Mutating a minibinder against a Paenibacillus thioesterase

Target, a thioesterase from Paenibacillus: MSNEQNLQWDELEARAQSSFWGYLGCELVHADEKEVILRLDAKAHHLNMIGIVHGGVLSSLLDNAMGIAASEYKQDPNIVTGSLNVNFLRPMKAGILEVRAHVVHATKRVLTLQGTVVNEHGELGTMATGTFHVRGQRAGG

Starting binder: SVEEAREALKRLRKARSEISRALYELLKEAEKRAREGGISPEEVRELYHAISDFNRHMFGFLIRANAIIKELE

Folding the sequences together gives this model.
């Protein structure tokens, strides 16, 4: 009973593929404790009404990248977003977006992360900071 | 023993980090070759999708392995 409550990998993988991650089309191209790199091939449905990549899409990419980086750093899937501050520096067009995130500072329960989104030409279009929290800290658990 | 399992997991994480970096560098080289006309853009896309599949499975596997070892403690 307790083992099944803590880790339901097959269910989590299926949920990730059918969830917002899968809907967005995220691809994890690199991951370790130093940094996470995601890519998205931004298509028409990722654009806002004026034809540039939706700010919500960019924010969601950064949130996902930071969350994975936090989980890698702590080796713990129970990570939740506390805050996300996103700066949209220039319009980003459809095509390949590359998102990078890394841990800047960590305590036992709180991590601070940075992330960026660049286009196919390496041009910085979006940057962010975020705080993430480790949930459910219990000894002997 | 639990200590032996923990050590094995540390080695796995280190190896995964090295493989992930190497795969990303391979992707960058493939992209360079595609710009030079040496391989097709479709071949590059297939490569990065395969890399993404690998990274997703390794991410989940390592998290699960860590959780299992914690249960033994």
């Amino acid at each position: 009973m307790s083992n099944e409550q803590n880790l339901q990998w097959d269910e989590l993988e299926a949920r990730a593929q059918s969830s917002f991650w899968g809907y967005l089309g995220c691809e994890l191209v690199h991951a370790d404790e130093k940094e996470v790199i995601l890519r998205l091939d931004a298509k028409a449905h990722h654009l806002n009404m004026i034809g540039i990549v939706h700010g919500g899409v960019l924010s969601s990419l950064l949130d996902n990248a930071m969350g994975i980086a936090a989980s890698e750093y702590k080796q713990d899937p129970n990570i939740v977003t506390g805050s996300l501050n996103v700066n949209f520096l220039r319009p980003m067009k459809a095509g390949i977006l590359e998102v990078r995130a890394h841990v800047v500072h960590a305590t036992k329960r709180v991590l601070t992360l940075q992330g960026t989104v660049v286009n196919e030409h390496g041009e910085l279009g979006t940057m962010a900071t975020g705080t993430f929290h480790v949930r459910g800290q219990r000894a002997g658990g | 023993s639990v200590e032996e399992a923990r050590e094995a997991l540390k080695r796995l994480r280190k190896a995964r980090s090295e493989i992930s970096r190497a795969l990303y560098e391979l992707l960058k080289e493939a992209e360079k070759r595609a710009r030079e006309g040496g391989i097709s853009p479709e071949e590059v896309r297939e490569l990065y999708h395969a890399i993404s599949d690998f990274n997703r499975h390794m991410f989940g596997f390592l998290i699960r392995a860590n959780a299992i070892i914690k249960e033994l403690e």

All structures and outcomes here are computed predictions, untested by experiment.

Problem 1. What follows from mutating the binder's Y to W at position 24, S to W at 52 and L to T at 62?

Solution. The modelled interface deteriorates sharply, and the binder cannot be placed reliably. Y24 on helix 1 had hydrogen-bonded to target E98 and R100, and S52 on helix 2 to target E27 and L28. Tryptophan may be too bulky, but no single mutation can be blamed.

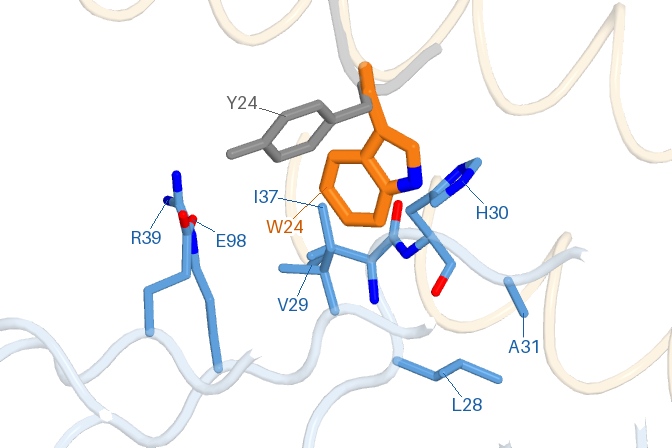
Y (gray) to W (orange) at position 24, overlaid on the earlier pose, with target V29, H30, I37 and E98 in blue. Throughout, dashed lines are the polar contacts of just the one model drawn; a bond that most other predictions lack is treated as absent in the text.

Problem 2. How does helix 2 take N to W at position 55, F to W at 59 and L to F at 62?

Solution. The variant underperforms in silico. N55 hydrogen-bonds to the target backbone at L28 and V29, whereas W55 keeps only the V29 bond. W59 gives up packing against target I68, S71 and E72.

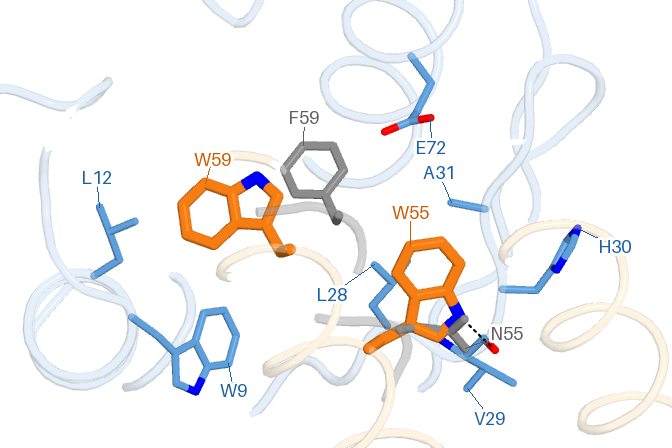
Tryptophans at positions 55 and 59, with target L28, V29 and E72.

Problem 3. What about R to P at position 56 with I to F at 63?

Solution. This is a much poorer predicted binder. F63 trades target Q75 for W9, and P56 loses the arginine's contact with target Q17 and W21. Proline may also distort helix 2.

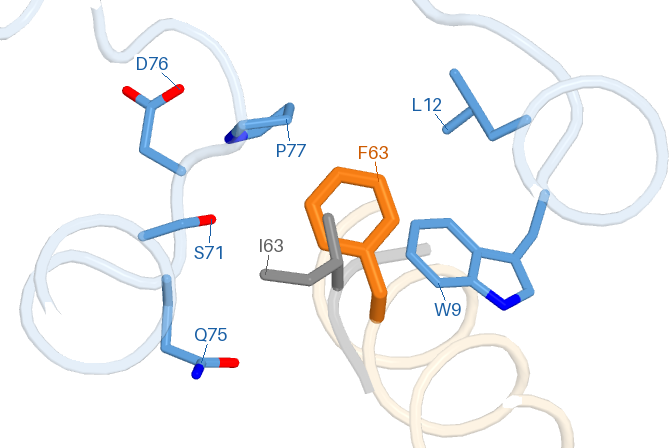
I to F at position 63, with target W9, Q75 and P77.

Problem 4. What comes of N to R at position 55 and R to E at 64?

Solution. The modelled interaction gets far weaker, with no dependable placement. The mutations remove both the backbone-binding asparagine and an arginine that lay against target W9.

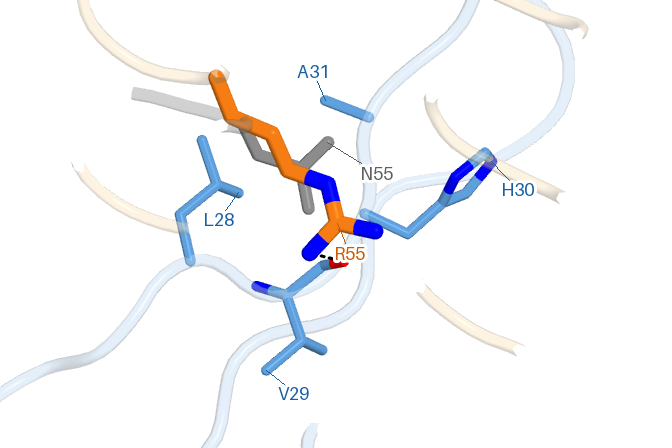
N to R at position 55, with target L28 through A31.

Problem 5. How does N to M at position 55 fare alone?

Solution. The modelled interface deteriorates. Methionine rests against target L28, V29 and H30 but cannot make the amide's hydrogen bonds, which appear to matter more than added packing.

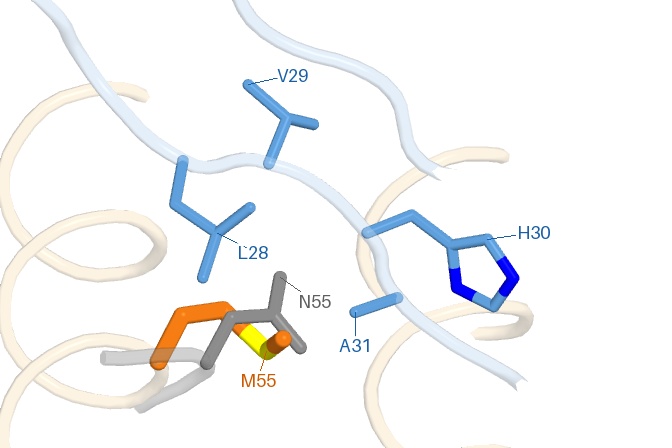
N to M at position 55, with target L28 through A31.

Problem 6. What does Y to Q at position 24 do?

Solution. It makes a poorer predicted binder. Glutamine hydrogen-bonds to target H30 but loses V29, I37, E98 and R100. The site seems to suit tyrosine's combination of a packing ring and a polar tip.

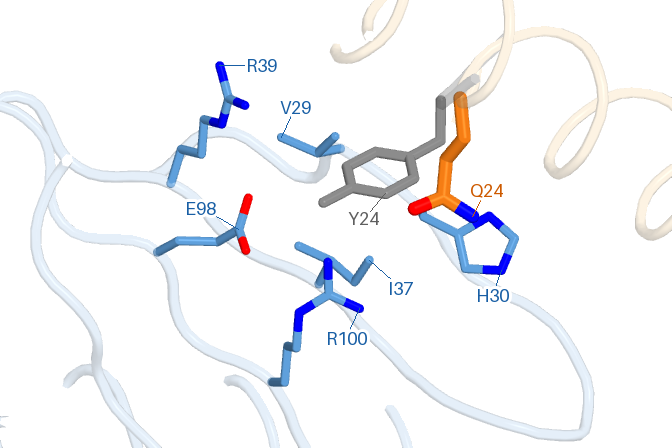
Y to Q at position 24, with target H30, I37, E98 and R100.

Problem 7. What if a trial combines R to K at position 16, R to Q at 21 and N to L at 55?

Solution. The modelled interaction gets weaker. K16 preserves the arginine's contacts, but Q21 drops a salt bridge to target D32, and L55, like methionine, packs without bonding to the target backbone.

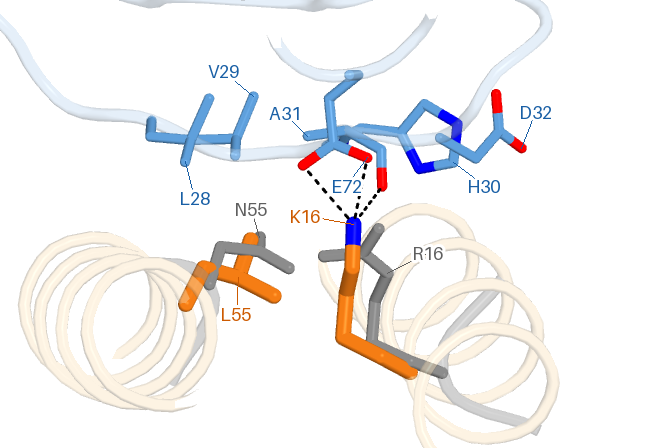
Leucine at position 55 and lysine at 16, with target V29, A31 and E72.

Problem 8. What does H to F at position 57 do?

Solution. The modelled interface improves, and this replaces the start as the best design so far. Histidine had no stable contact, and phenylalanine only grazes target E13. The benefit may be indirect: along helix 2, binder R56 gains a salt bridge to target E27, and binder F61 settles against target W9.

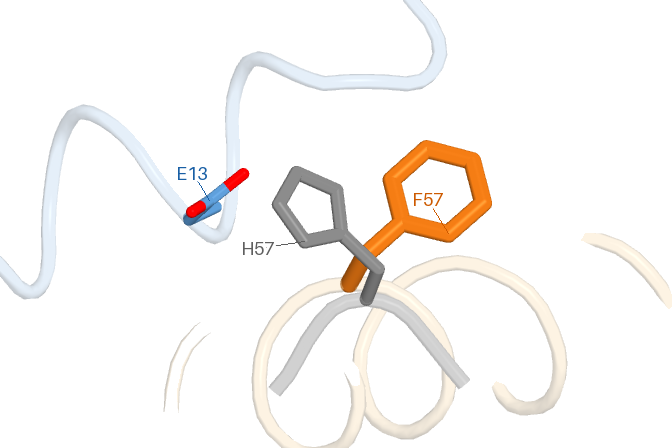
H to F at position 57, with target E13.

Problem 9. With F57 in place, how does L to E at position 62 fare?

Solution. It underperforms badly in silico. Leucine only brushed target Q75, but glutamate sits near target E72, where the like charges probably repel.

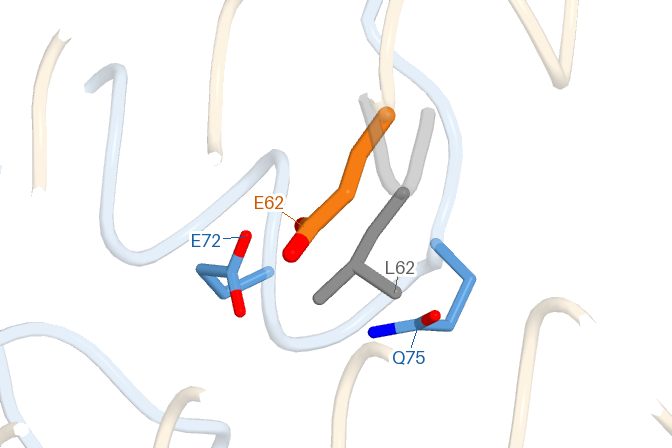
L to E at position 62, with target E72 and Q75.

Problem 10. What about R to K at position 16 with A to L at 65?

Solution. Predicted binding gets weaker. K16 retains the hydrogen bond to target A31 and the salt bridge to E72, while L65 makes no lasting contact. Binder R64 loses bonds to the backbone of target Q8 and W9, but the mutated residues' own contacts explain little.

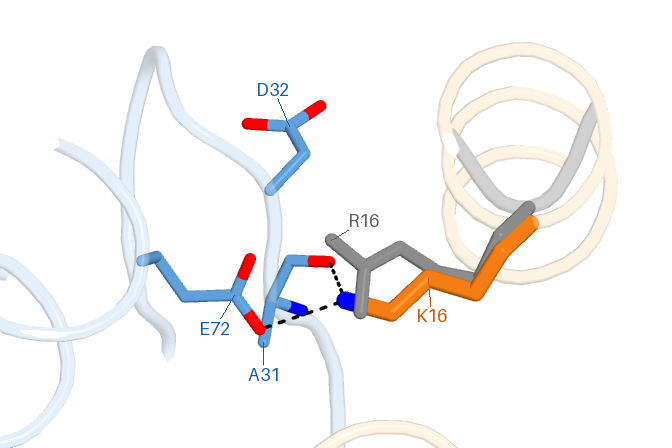
R to K at position 16, with target A31 and E72.

Problem 11. How does helix 2 take Y to M at position 48, R to I at 56 and I to F at 63?

Solution. The variant outperforms the best design so far in silico, and all three mutations carry forward. M48 keeps target E27 and exchanges I96 for V29 and R39. I56 gives up salt bridges but lies against target L12, E13, W21 and L28, while F63 adds target S71 to Q75 and P77. Better nonpolar packing is plausible, though the credit cannot be divided.

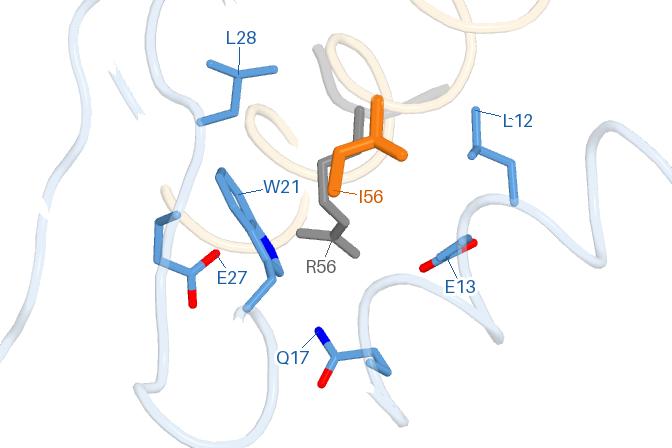
R to I at position 56, with target L12, E13, W21 and L28.

Problem 12. What follows from S to L at position 20, on helix 1?

Solution. The modelled interaction gets much weaker. Serine hydrogen-bonds to target H30 and the A31 backbone, while leucine merely skims them. Binder R16 and S17 also lose hydrogen bonds, suggesting that only a small polar residue lets the helix sit close.

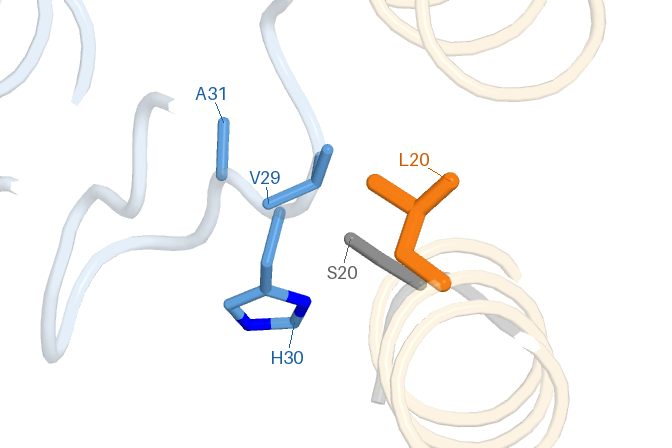
S to L at position 20, with target V29, H30 and A31.

Problem 13. What does F to Q at position 61 do?

Solution. Predicted binding holds about level, and F61 stays. Packing against target W9 fades to a light touch, so that contact seems dispensable.

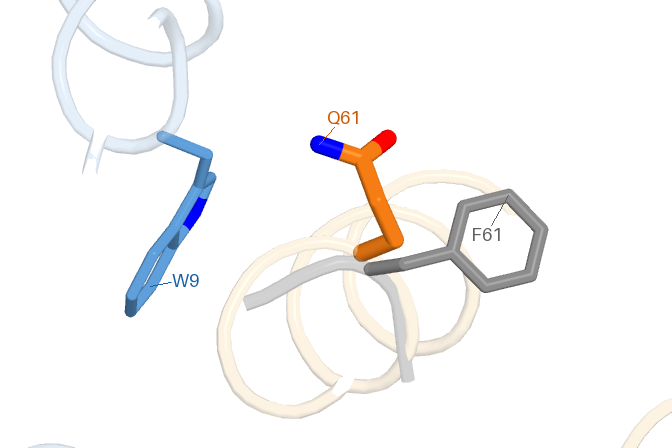
F to Q at position 61, with target W9.

Problem 14. What comes of R to S at position 13, S to V at 20 and N to E at 55?

Solution. The result is a far poorer predicted binder, with no trustworthy bound arrangement. The original residues hydrogen-bonded to the target at Q75 and along L28 through A31, and replacing them together probably removes too many anchors.

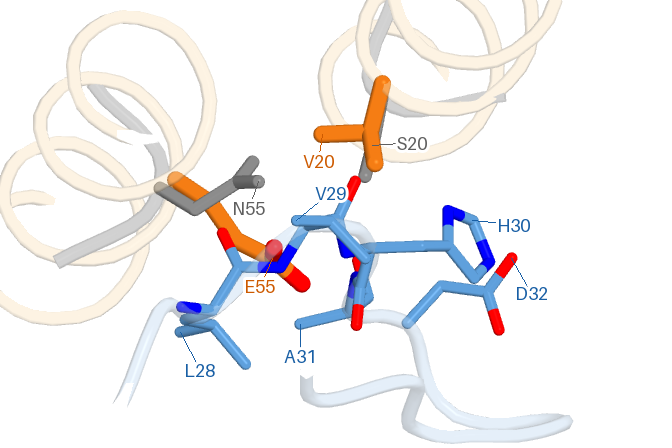
Glutamate at position 55 and valine at 20, overlaid on the earlier pose, with target L28 through D32.

Problem 15. How does F to L at position 61 fare?

Solution. The modelled interface is about as good as before, and the mutation is not kept. Leucine also leans on target W9, so a ring appears unnecessary here.

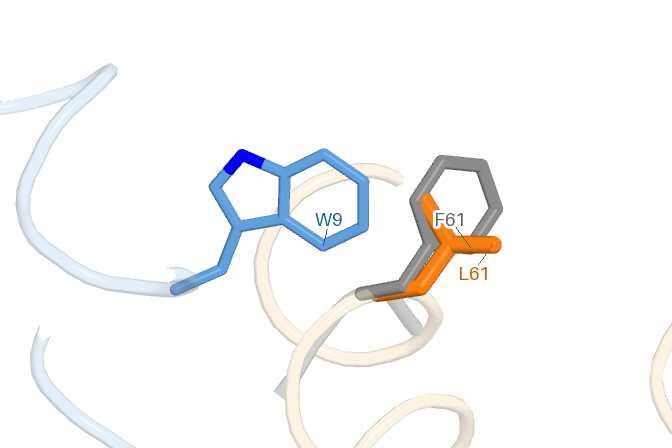
F to L at position 61, with target W9.

Problem 16. What about R to N at position 13, on helix 1?

Solution. It underperforms in silico. Arginine lies against target Q75 and hydrogen-bonds to it, whereas asparagine hardly reaches it, probably because it is shorter. Binder S17 also loses hold of target D32.

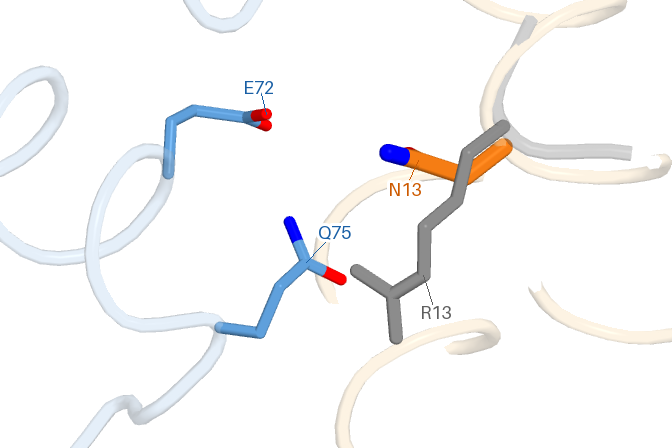
R to N at position 13, with target E72 and Q75.

Problem 17. What if a trial combines F to M at position 59 and G to F at 60?

Solution. The modelled interaction gets stronger, and both mutations are kept. M59 retains target E72 but loses L12, I68 and S71. F60 packs against target L12 and E13, where glycine offered almost nothing. The new ring may fill vacant space, although neither mutation is tested alone.

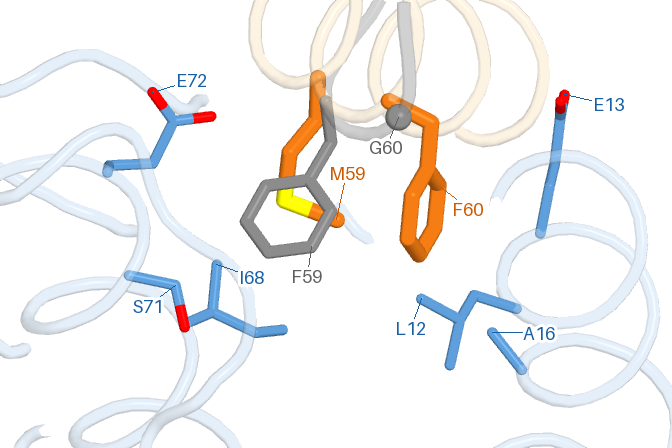
Methionine at position 59 and phenylalanine at 60, with target L12, E13 and E72.

Problem 18. What follows from K to E at position 14, D to R at 53 and R to A at 64?

Solution. Predicted binding barely moves, and the best design so far stands. Position 14 has no stable target contact either way. R53 gains a salt bridge to target E13, while A64 loses one to target D10 along with packing against W9, so the effects may cancel.

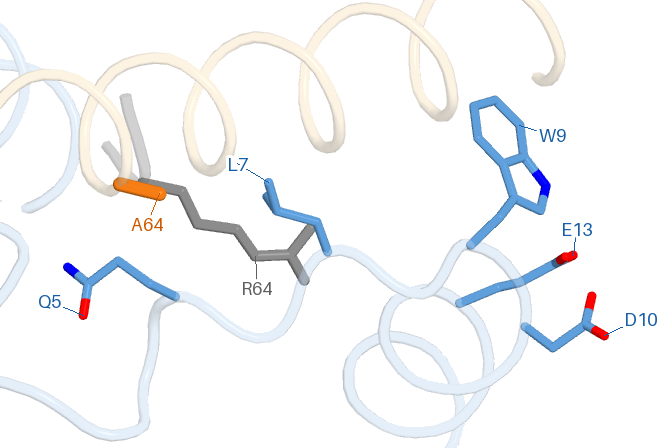
R to A at position 64, with target Q5, W9 and D10.

The overall best comes from trial 17 and is a far better predicted binder than the start, with a confidently modelled interface. It carries Y to M at position 48, R to I at 56, H to F at 57, F to M at 59, G to F at 60 and I to F at 63, all on helix 2.

Final binder: SVEEAREALKRLRKARSEISRALYELLKEAEKRAREGGISPEEVRELMHAISDFNIFMMFFLFRANAIIKELE

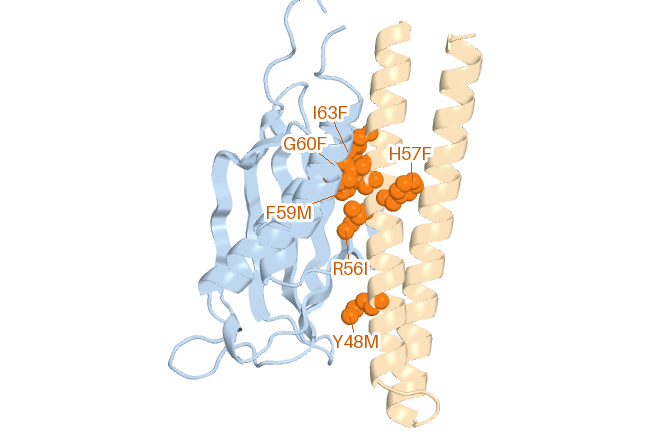
The final complex, with the target pale blue, the binder pale orange and the mutated side chains as orange spheres.

The predictions favor precise polar contacts along the target strand from L28 to A31. On the binder, that means asparagine at 55 and a small serine at 20 for backbone hydrogen bonds, plus tyrosine at 24 to cover target V29 and I37 and bond to E98 and R100. A long arginine at binder position 13 reaches target Q75.

Around these anchors, the models favor nonpolar side chains on helix 2, supported mostly in combination: M48 against target V29, I56 against target W21 and L28, M59 with F60 beside target E72 and L12, and F63 between target W9 and P77. Binder F57 helps despite little direct contact, and position 61 is tolerant. The predictions disfavor bulk at 20, trading hydrogen bonds for packing at 55, a negative charge at 62 and, probably, proline within helix 2.